Substitutions in a nanobody modelled against a PA2169 family four-helix-bundle protein

The target, a PA2169 family protein from Methylococcaceae, had this sequence: MTNEETISVLNDLIEVSKDGEREFHDCAEEVTDPELLNFFTKTSQRCAEGAAMLQEQVRRLGGEPETEGSFSGAAHRMWVNLKSAVTGADKTSILKECERGEQHAVEAYEKALQEDLPPDVREMVEMQHNGVIANMERVHTLLQGQMQQ

The starting binder, a nanobody (VHH), had this sequence: QVQLVETGGGLVQPGGSLRLSCTASGFFFMLYAMNWVRQAPGKGLEWLSGITGIAGITYYADSVKGRFTISRDNAKNTLYLQMNSLQPDDTAVYFCAKDRPGARPGELGLDAIDYWGQGTQVTVSS

Folding the sequences together gives this model.
Amino acid sequence: MTNEETISVLNDLIEVSKDGEREFHDCAEEVTDPELLNFFTKTSQRCAEGAAMLQEQVRRLGGEPETEGSFSGAAHRMWVNLKSAVTGADKTSILKECERGEQHAVEAYEKALQEDLPPDVREMVEMQHNGVIANMERVHTLLQGQMQQ
Amino acid sequence: QVQLVETGGGLVQPGGSLRLSCTASGFFFMLYAMNWVRQAPGKGLEWLSGITGIAGITYYADSVKGRFTISRDNAKNTLYLQMNSLQPDDTAVYFCAKDRPGARPGELGLDAIDYWGQGTQVTVSS
């Protein structure tokens, strides 16, 4: 892959990560449930750290990294639904919207990894993909706990 | 308790078709890439095809491109392999296999696979 092609893939992931950073931060400011507060705070921080790592790689490749999220149509509707569920303060609904929202992040990483990325870039993207999967597993576990209560 | 159960094997004539199914349980199926792998009599394991969890991006070994089609139904926790134009050299035990988190199907050969099914026998003969 050319540097320009690699930068384009990384910028797509930066946009997803910046969206997550902002949206989970906003959710954390509104929730009162300690478990959700901890989840949203930590997830926002991981998104921010992931975006910074990707931005560093874009700079190393000679590109200009994305600095803002840009909400795709489907991602936009998903974040609106999550914020509405948070306002409604129903933990099961919040967790269901989190699960739906993180599916878009997983999909973005799956698409990035189909590309023939440089080995060191690929290793970092694989690590972040594994992290998003782990986060989805955590949401799923929390949701199962709610449905049993 | 990851469990993968293959069905749909059997005896088929050369040129025939079979569809294999693999039912998954014990893990969040849609998050993980899945694979088909075969072992012909007296030979080693051969990776055939893989598919990513959510995006459904497919990969094929050269030996089966154009004849085999991998697919999945995440709502049913089921992986499929449609096999067309079968030849005697396709005779093997066919395994359903799950990749570990974050793995791209087939990139590391079999090294990304963390769970295997029991396999189903496919026999192609007159």
């Amino acid at each position: 892959m050319t540097n320009e092609e690699t930068i384009s893939v990384l910028n797509d992931l930066i946009e997803v990560s910046k969206d997550g950073e902002r949206e989970f931060h906003d959710c954390a400011e509104e929730v009162t449930d300690p478990e959700l507060l901890n989840f949203f705070t930590k997830t926002s921080q991981r998104c921010a750290e992931g975006a910074a790592m990707l931005q560093e790689q874009v700079r190393r490749l000679g590109g200009e990294p994305e600095t803002e999220g840009s909400f795709s149509g489907a991602a936009h509707r998903m974040w609106v639904n999550l914020k509405s569920a948070v306002t409604g303060a129903d933990k099961t609904s919040i967790l269901k919207e989190c699960e739906r929202g993180e599916q878009h992040a997983v999909e973005a990483y799956e698409k990035a990894l189909q590309e023939d990325l440089p080995p060191d870039v690929r290793e970092m993207v694989e690590m972040q993909h594994n992290g998003v999967i782990a986060n989805m597993e955590r949401v799923h576990t929390l949701l199962q706990g709610q449905m049993q209560q | 308790q990851v469990q993968l159960v293959e069905t749909g094997g059997g005896l088929v004539q050369p040129g025939g078709s079979l569809r294999l199914s693999c039912t998954a349980s014990g893990f969040f199926f849609m998050l993980y890439a899945m694979n088909w792998v075969r072992q012909a009599p007296g030979k080693g394991l051969e990776w055939l095809s893989g598919i990513t969890g959510i995006a459904g991006i497919t990969y094929y070994a050269d030996s089966v491109k154009g004849r085999f089609t991998i697919s999945r139904d995440n709502a049913k926790n089921t992986l499929y392999l449609q096999m067309n134009s079968l030849q005697p050299d396709d005779t093997a035990v066919y395994f359903c296999a799950k990749d570990r988190p974050g793995a791209r199907p087939g990139e590391l050969g079999l090294d990304a696979i963390d769970y295997w099914g029991q396999g189903t026998q496919v026999t192609v003969s007159s």

The site lay mainly on the target's helices. In the binder's first recognition loop, CDR1, F28, L31 and Y32 together covered target I133, M136, E137 and H140, while M30 rested on target Q103. CDR2 gathered around target E110, and CDR3 approached target R122 and E126. Residues are numbered sequentially along each chain. All structures and binding effects were computational predictions, and none was measured.

Step 1. The binder bearing L31Y and G53K was predicted to fall far short of the starting design, which remained the reference (the best design so far). Binder L31 had packed against target I133, M136 and E137, and G53 had grazed target E110. The variant could not be placed reliably. Either larger side chain may have crowded the interface.

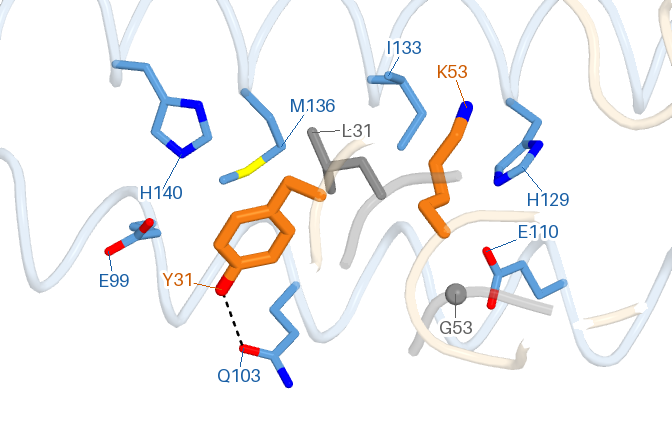
L31Y and G53K near target E110, I133 and M136, with old side chains gray, new ones orange and target residues blue. Only one of the repeated predictions is pictured each time, with dashes for its possible hydrogen bonds; the discussion ignores those that don't recur across predictions.

Step 2. Here A55Y was examined, and predicted binding was greatly diminished. Binder A55 had lain against target E110 and hydrogen-bonded to it through the backbone. No dependable pose emerged for tyrosine, whose ring was probably too large for such a close approach.

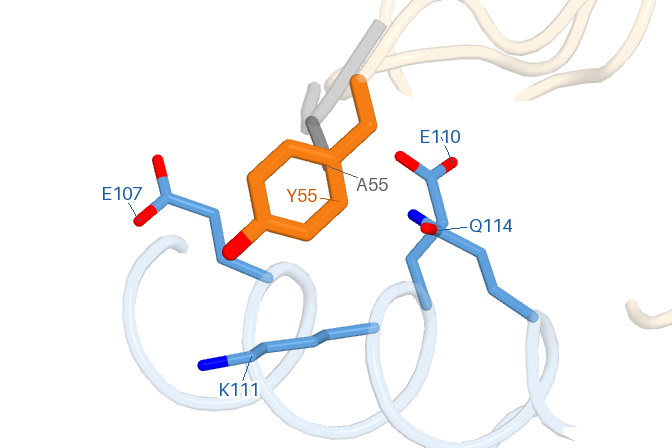
A55Y beside target E107, E110, K111 and Q114.

Step 3. For T52I with G56S, predicted affinity showed no real departure from the reference, which was retained. Binder I52 packed against target E110 but lacked the hydroxyl for threonine's hydrogen bond, and position 56 lost its faint contact with the same glutamate. That bond seemed dispensable, although the loss of a like-charge contact between binder E107 and target E126 may have compensated.

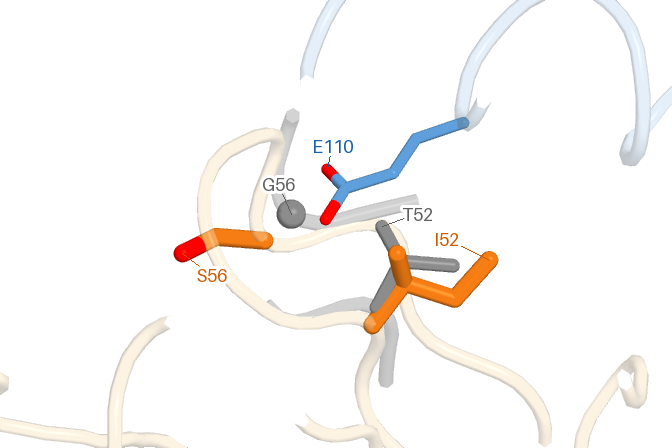
T52I and G56S with target E110.

Step 4. The binder bearing L31K and Y59F underperformed the reference in the prediction. It gave no trustworthy pose. Binder Y59 had only brushed target Q114, so the likelier cost was putting a charge where L31 had met the hydrophobic target residues I133 and M136, though neither substitution was tried alone.

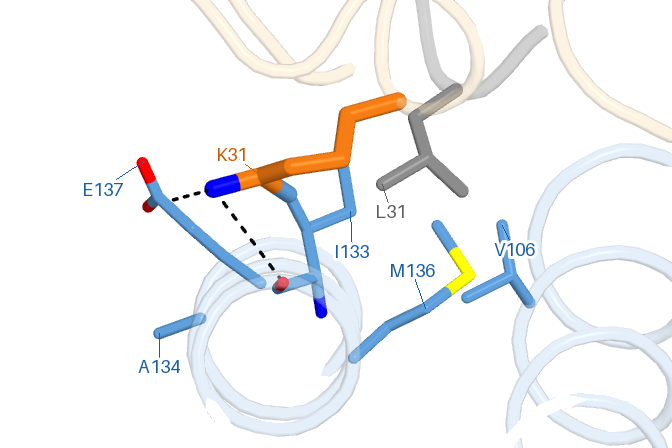
L31K among target V106, I133, M136 and E137.

Step 5. This step examined Y32L, which diminished predicted binding. Binder Y32 had rested on target I133 and hydrogen-bonded to target E137. The new pose was uncertain, but leucine's side chain cannot form that bond, suggesting that hydrophobicity alone was insufficient here.

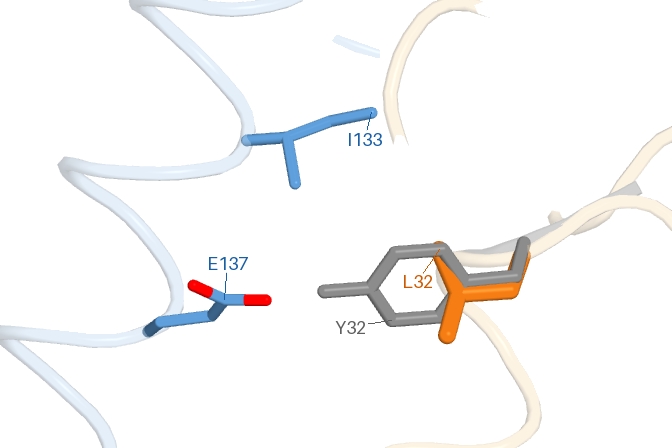
Y32L with target I133 and E137.

Step 6. With Y59R and G102S, predicted affinity improved, and this variant became the reference. Binder R59 replaced a glancing contact with a hydrogen bond to target Q114. In CDR3, where glycine had only skimmed the surface, S102 packed against target E126 and hydrogen-bonded to target H129 and N130. Other contacts shifted: binder R104 gained a bond to the backbone of target Q114, while binder T52 lost its bond to target E110. The new polar contacts plausibly explained the gain, but the credit belonged to the pair.

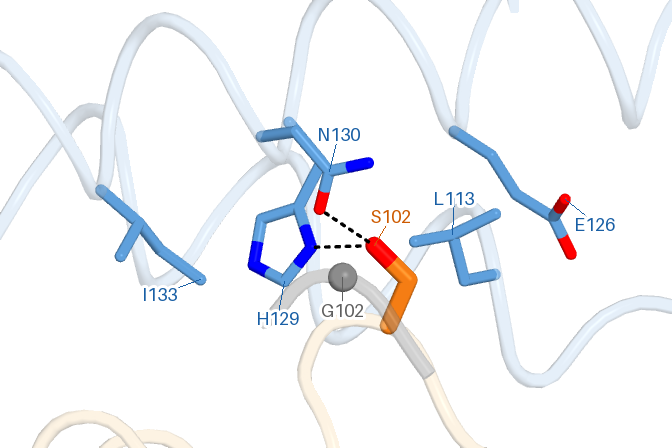
G102S among target L113, E126, H129, N130 and I133.

Step 7. The binder bearing G56A was computed to perform far below the reference. Binder G56 had scarcely touched target E110, and the variant had no reliable pose. The loop may have needed glycine's backbone freedom in this design, yet serine had been tolerated alongside T52I in step 3, so any such need depended on context.

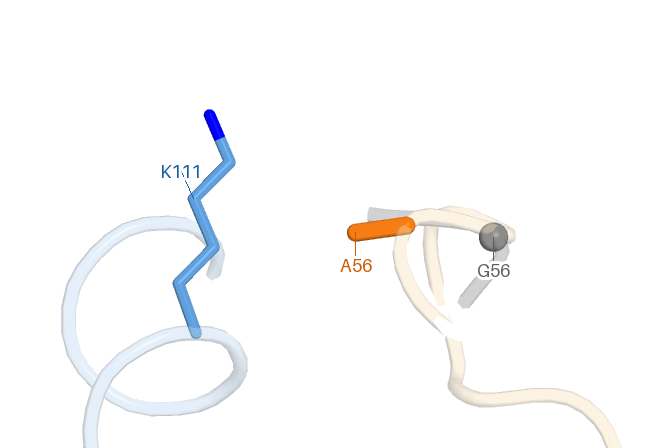
G56A laid onto the earlier design's pose, near target K111.

Step 8. Here A55V was examined, and modelled binding was diminished. Binder V55 kept the backbone bond to target E110 and the contact with target K111, and added packing against E110. However, binder F28 lost contact with target E99, I57 with target K111, and R104 its bond to target Q114. As with tyrosine, extra bulk at position 55 seemed to disturb the fit.

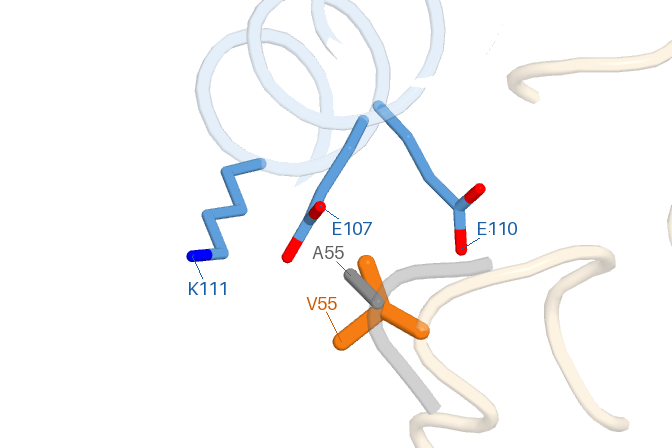
A55V beside target E107, E110 and K111.

Step 9. For T52D with R104N, predicted affinity declined steeply from the reference. Binder T52 had packed against target Q114. R104 had bonded to that residue's backbone and formed a salt bridge with target D116, despite lying near the like-charged target R122. The variant's placement was unresolved. Losing the salt bridge or bringing an acid near target E110 could each have hurt.

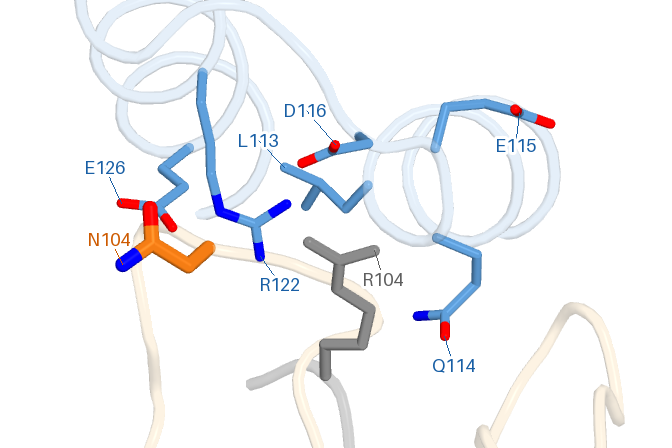
R104N laid onto the earlier design's pose, near target Q114, D116 and R122.

Step 10. The binder bearing E107L and D111S was predicted to outperform the reference and replaced it. Binder E107 had by now only grazed target R122, and D111 had no stable contact. Neither replacement engaged the target, and binder R104 lost its bond to the backbone of target Q114. The contacts did not explain the gain.

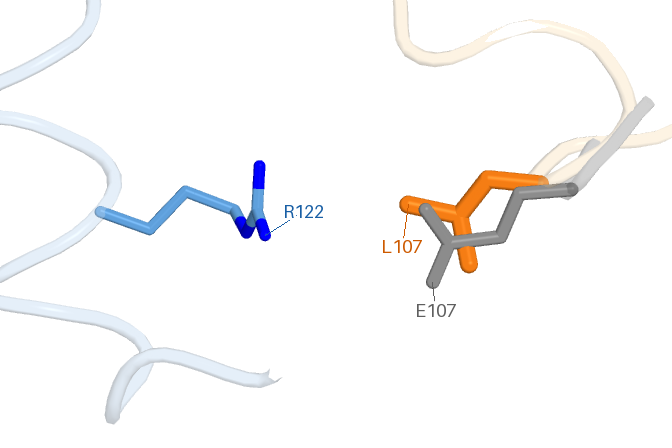
Binder substitution E107L with target R122.

Step 11. This step examined F28P, which sharply diminished predicted binding. The binder's phenylalanine had spanned target E99, M136, E137 and H140. Proline reached only E137, and binder L31 lost its own packing against that residue. The broad aromatic surface was probably missed, and proline may also have constrained CDR1.

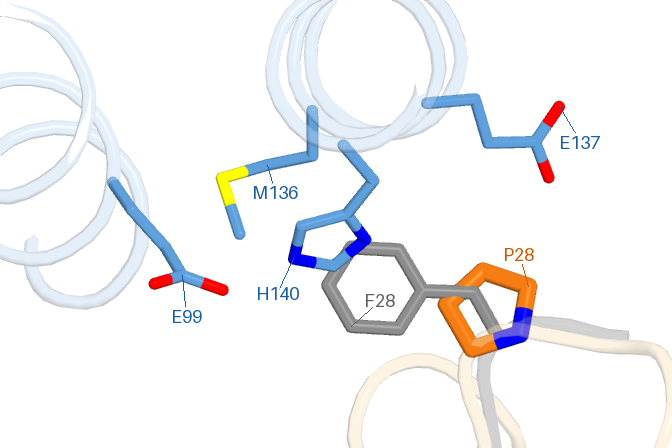
F28P among target E99, M136, E137 and H140.

Step 12. With T52S, predicted affinity declined from the reference. Binder T52 had regained its hydrogen bond to target E110, and serine preserved it, but binder R59 lost its bond to target Q114. Threonine's branched shape may have helped to position CDR2, consistent with the tolerance of branched isoleucine in step 3.

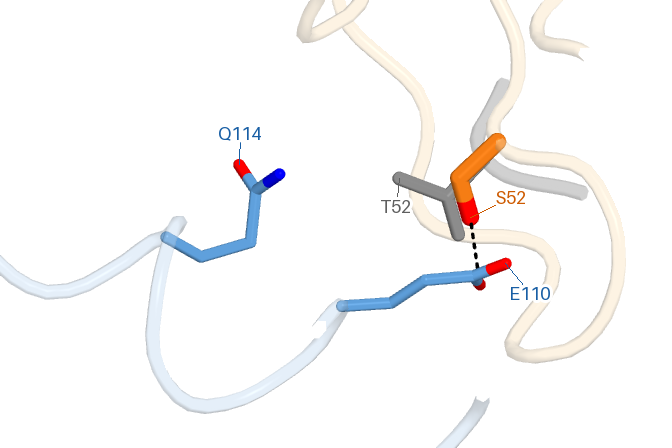
T52S with target E110 and Q114.

Step 13. The binder bearing I54L and P105A was predicted to underperform the reference. Binder L54 retained isoleucine's packing against target Q103, V106 and E107 and its backbone bond to target E110. Position 105 lost a faint contact with target Q114, and binder S102 lost its contacts with target E126, H129 and N130. Removing proline may have loosened CDR3, although an effect of I54L could not be excluded.

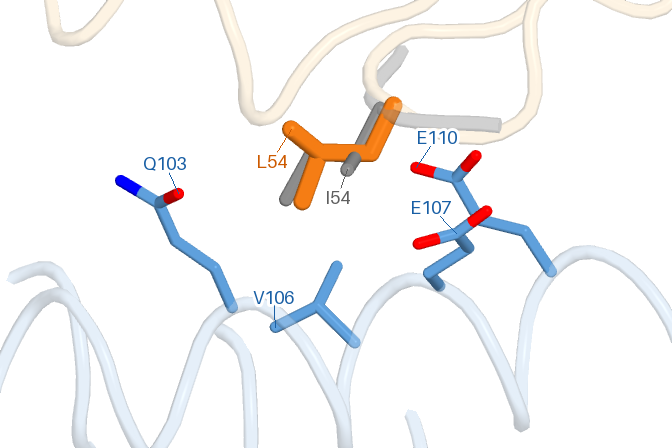
I54L among target Q103, V106, E107 and E110.

Step 14. Here M30N and T52A were examined together, and predicted binding was greatly diminished. Binder M30 had lain against target Q103, and T52 had hydrogen-bonded to target E110. No convincing pose was found. The shorter, polar asparagine may have sacrificed packing, while alanine lacked both threonine's hydroxyl and its branch.

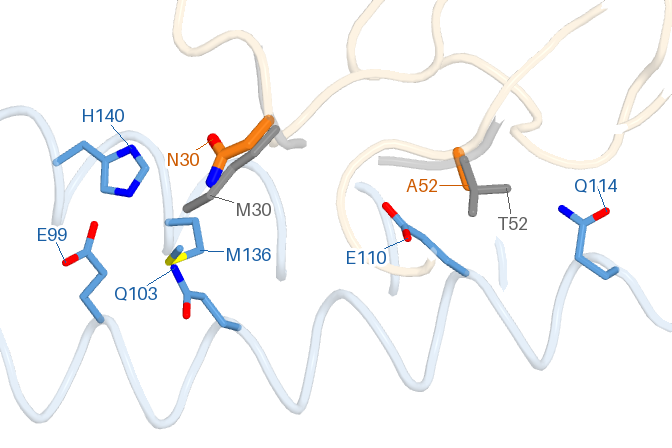
M30N and T52A with target Q103, E110 and Q114.

Step 15. For T52W with I57K, computed affinity fell far below the reference. Binder W52 packed against target E110 and Q114 without the former hydrogen bond. Position 57 kept its contact with target Q114 but lost target K111, as did binder A55, and R59's bond to target Q114 disappeared. Crowding by tryptophan and repulsion between the lysines were both plausible causes.

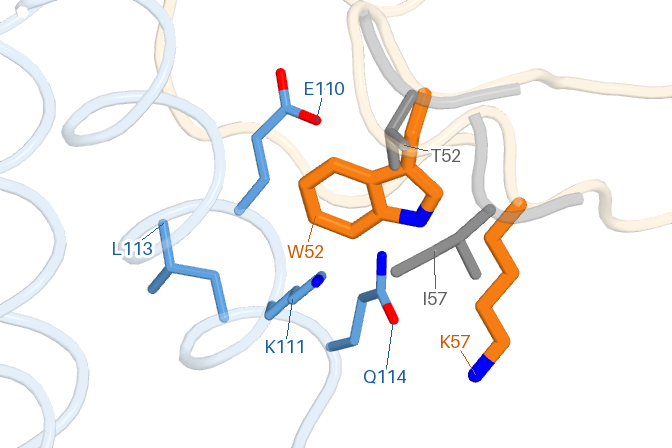
T52W and I57K beside target E110, K111, L113 and Q114.

Step 16. The binder bearing L108D outperformed the reference in the prediction and was carried forward. Neither residue at this CDR3 position made a lasting target contact, so the interface offered no explanation. Aspartate may simply have suited a solvent-facing position better than leucine.

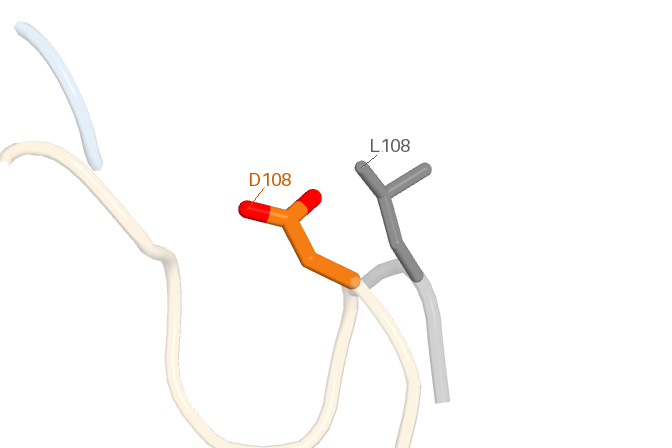
L108D, with no target residue close enough to be drawn.

Step 17. Here F28N was examined, and predicted binding was diminished. Binder F28 had packed against target M136, E137 and H140, which asparagine merely brushed. A new contact between binder M30 and target E99 apparently failed to compensate, again suggesting that this patch favored a large nonpolar side chain.

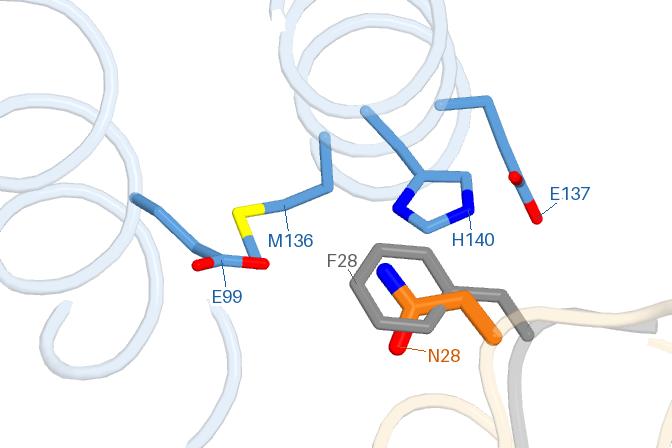
F28N among target E99, M136, E137 and H140.

The best design came from step 16 and carried Y59R, G102S, E107L, L108D and D111S. It was predicted to bind far better than the start, with a confidently modelled interface.

Its sequence was: QVQLVETGGGLVQPGGSLRLSCTASGFFFMLYAMNWVRQAPGKGLEWLSGITGIAGITRYADSVKGRFTISRDNAKNTLYLQMNSLQPDDTAVYFCAKDRPSARPGLDGLSAIDYWGQGTQVTVSS

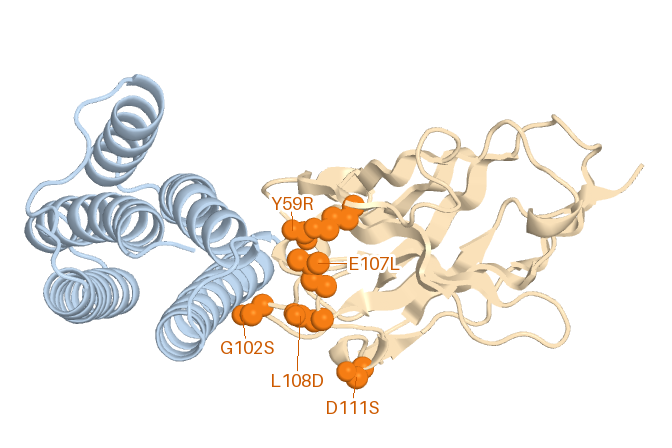
The final complex, with the target pale blue, the binder pale orange and side chains that differ from the start as orange spheres.

Against this target, the predictions favored a hydrophobic CDR1, with aromatic F28 over target M136, E137 and H140, aliphatic L31 against target V106, I133 and M136, and Y32 supplying a hydrogen bond to target E137. In CDR2 they favored a close fit, with branched T52, nonpolar I54 and I57, small residues at 55 and 56, and backbone bonds from 54 and 55 to target E110. Hydrogen-bonding side chains at binder 59 and 102 were favored as a pair, reaching target Q114, H129 and N130. The gains at binder 107, 108 and 111 had no evident basis in contacts. The predictions argued against removing the rings at 28 and 32 or enlarging 55. Less conclusively, because the substitutions came in pairs, they also disfavored charge or much greater bulk at 31 and 52.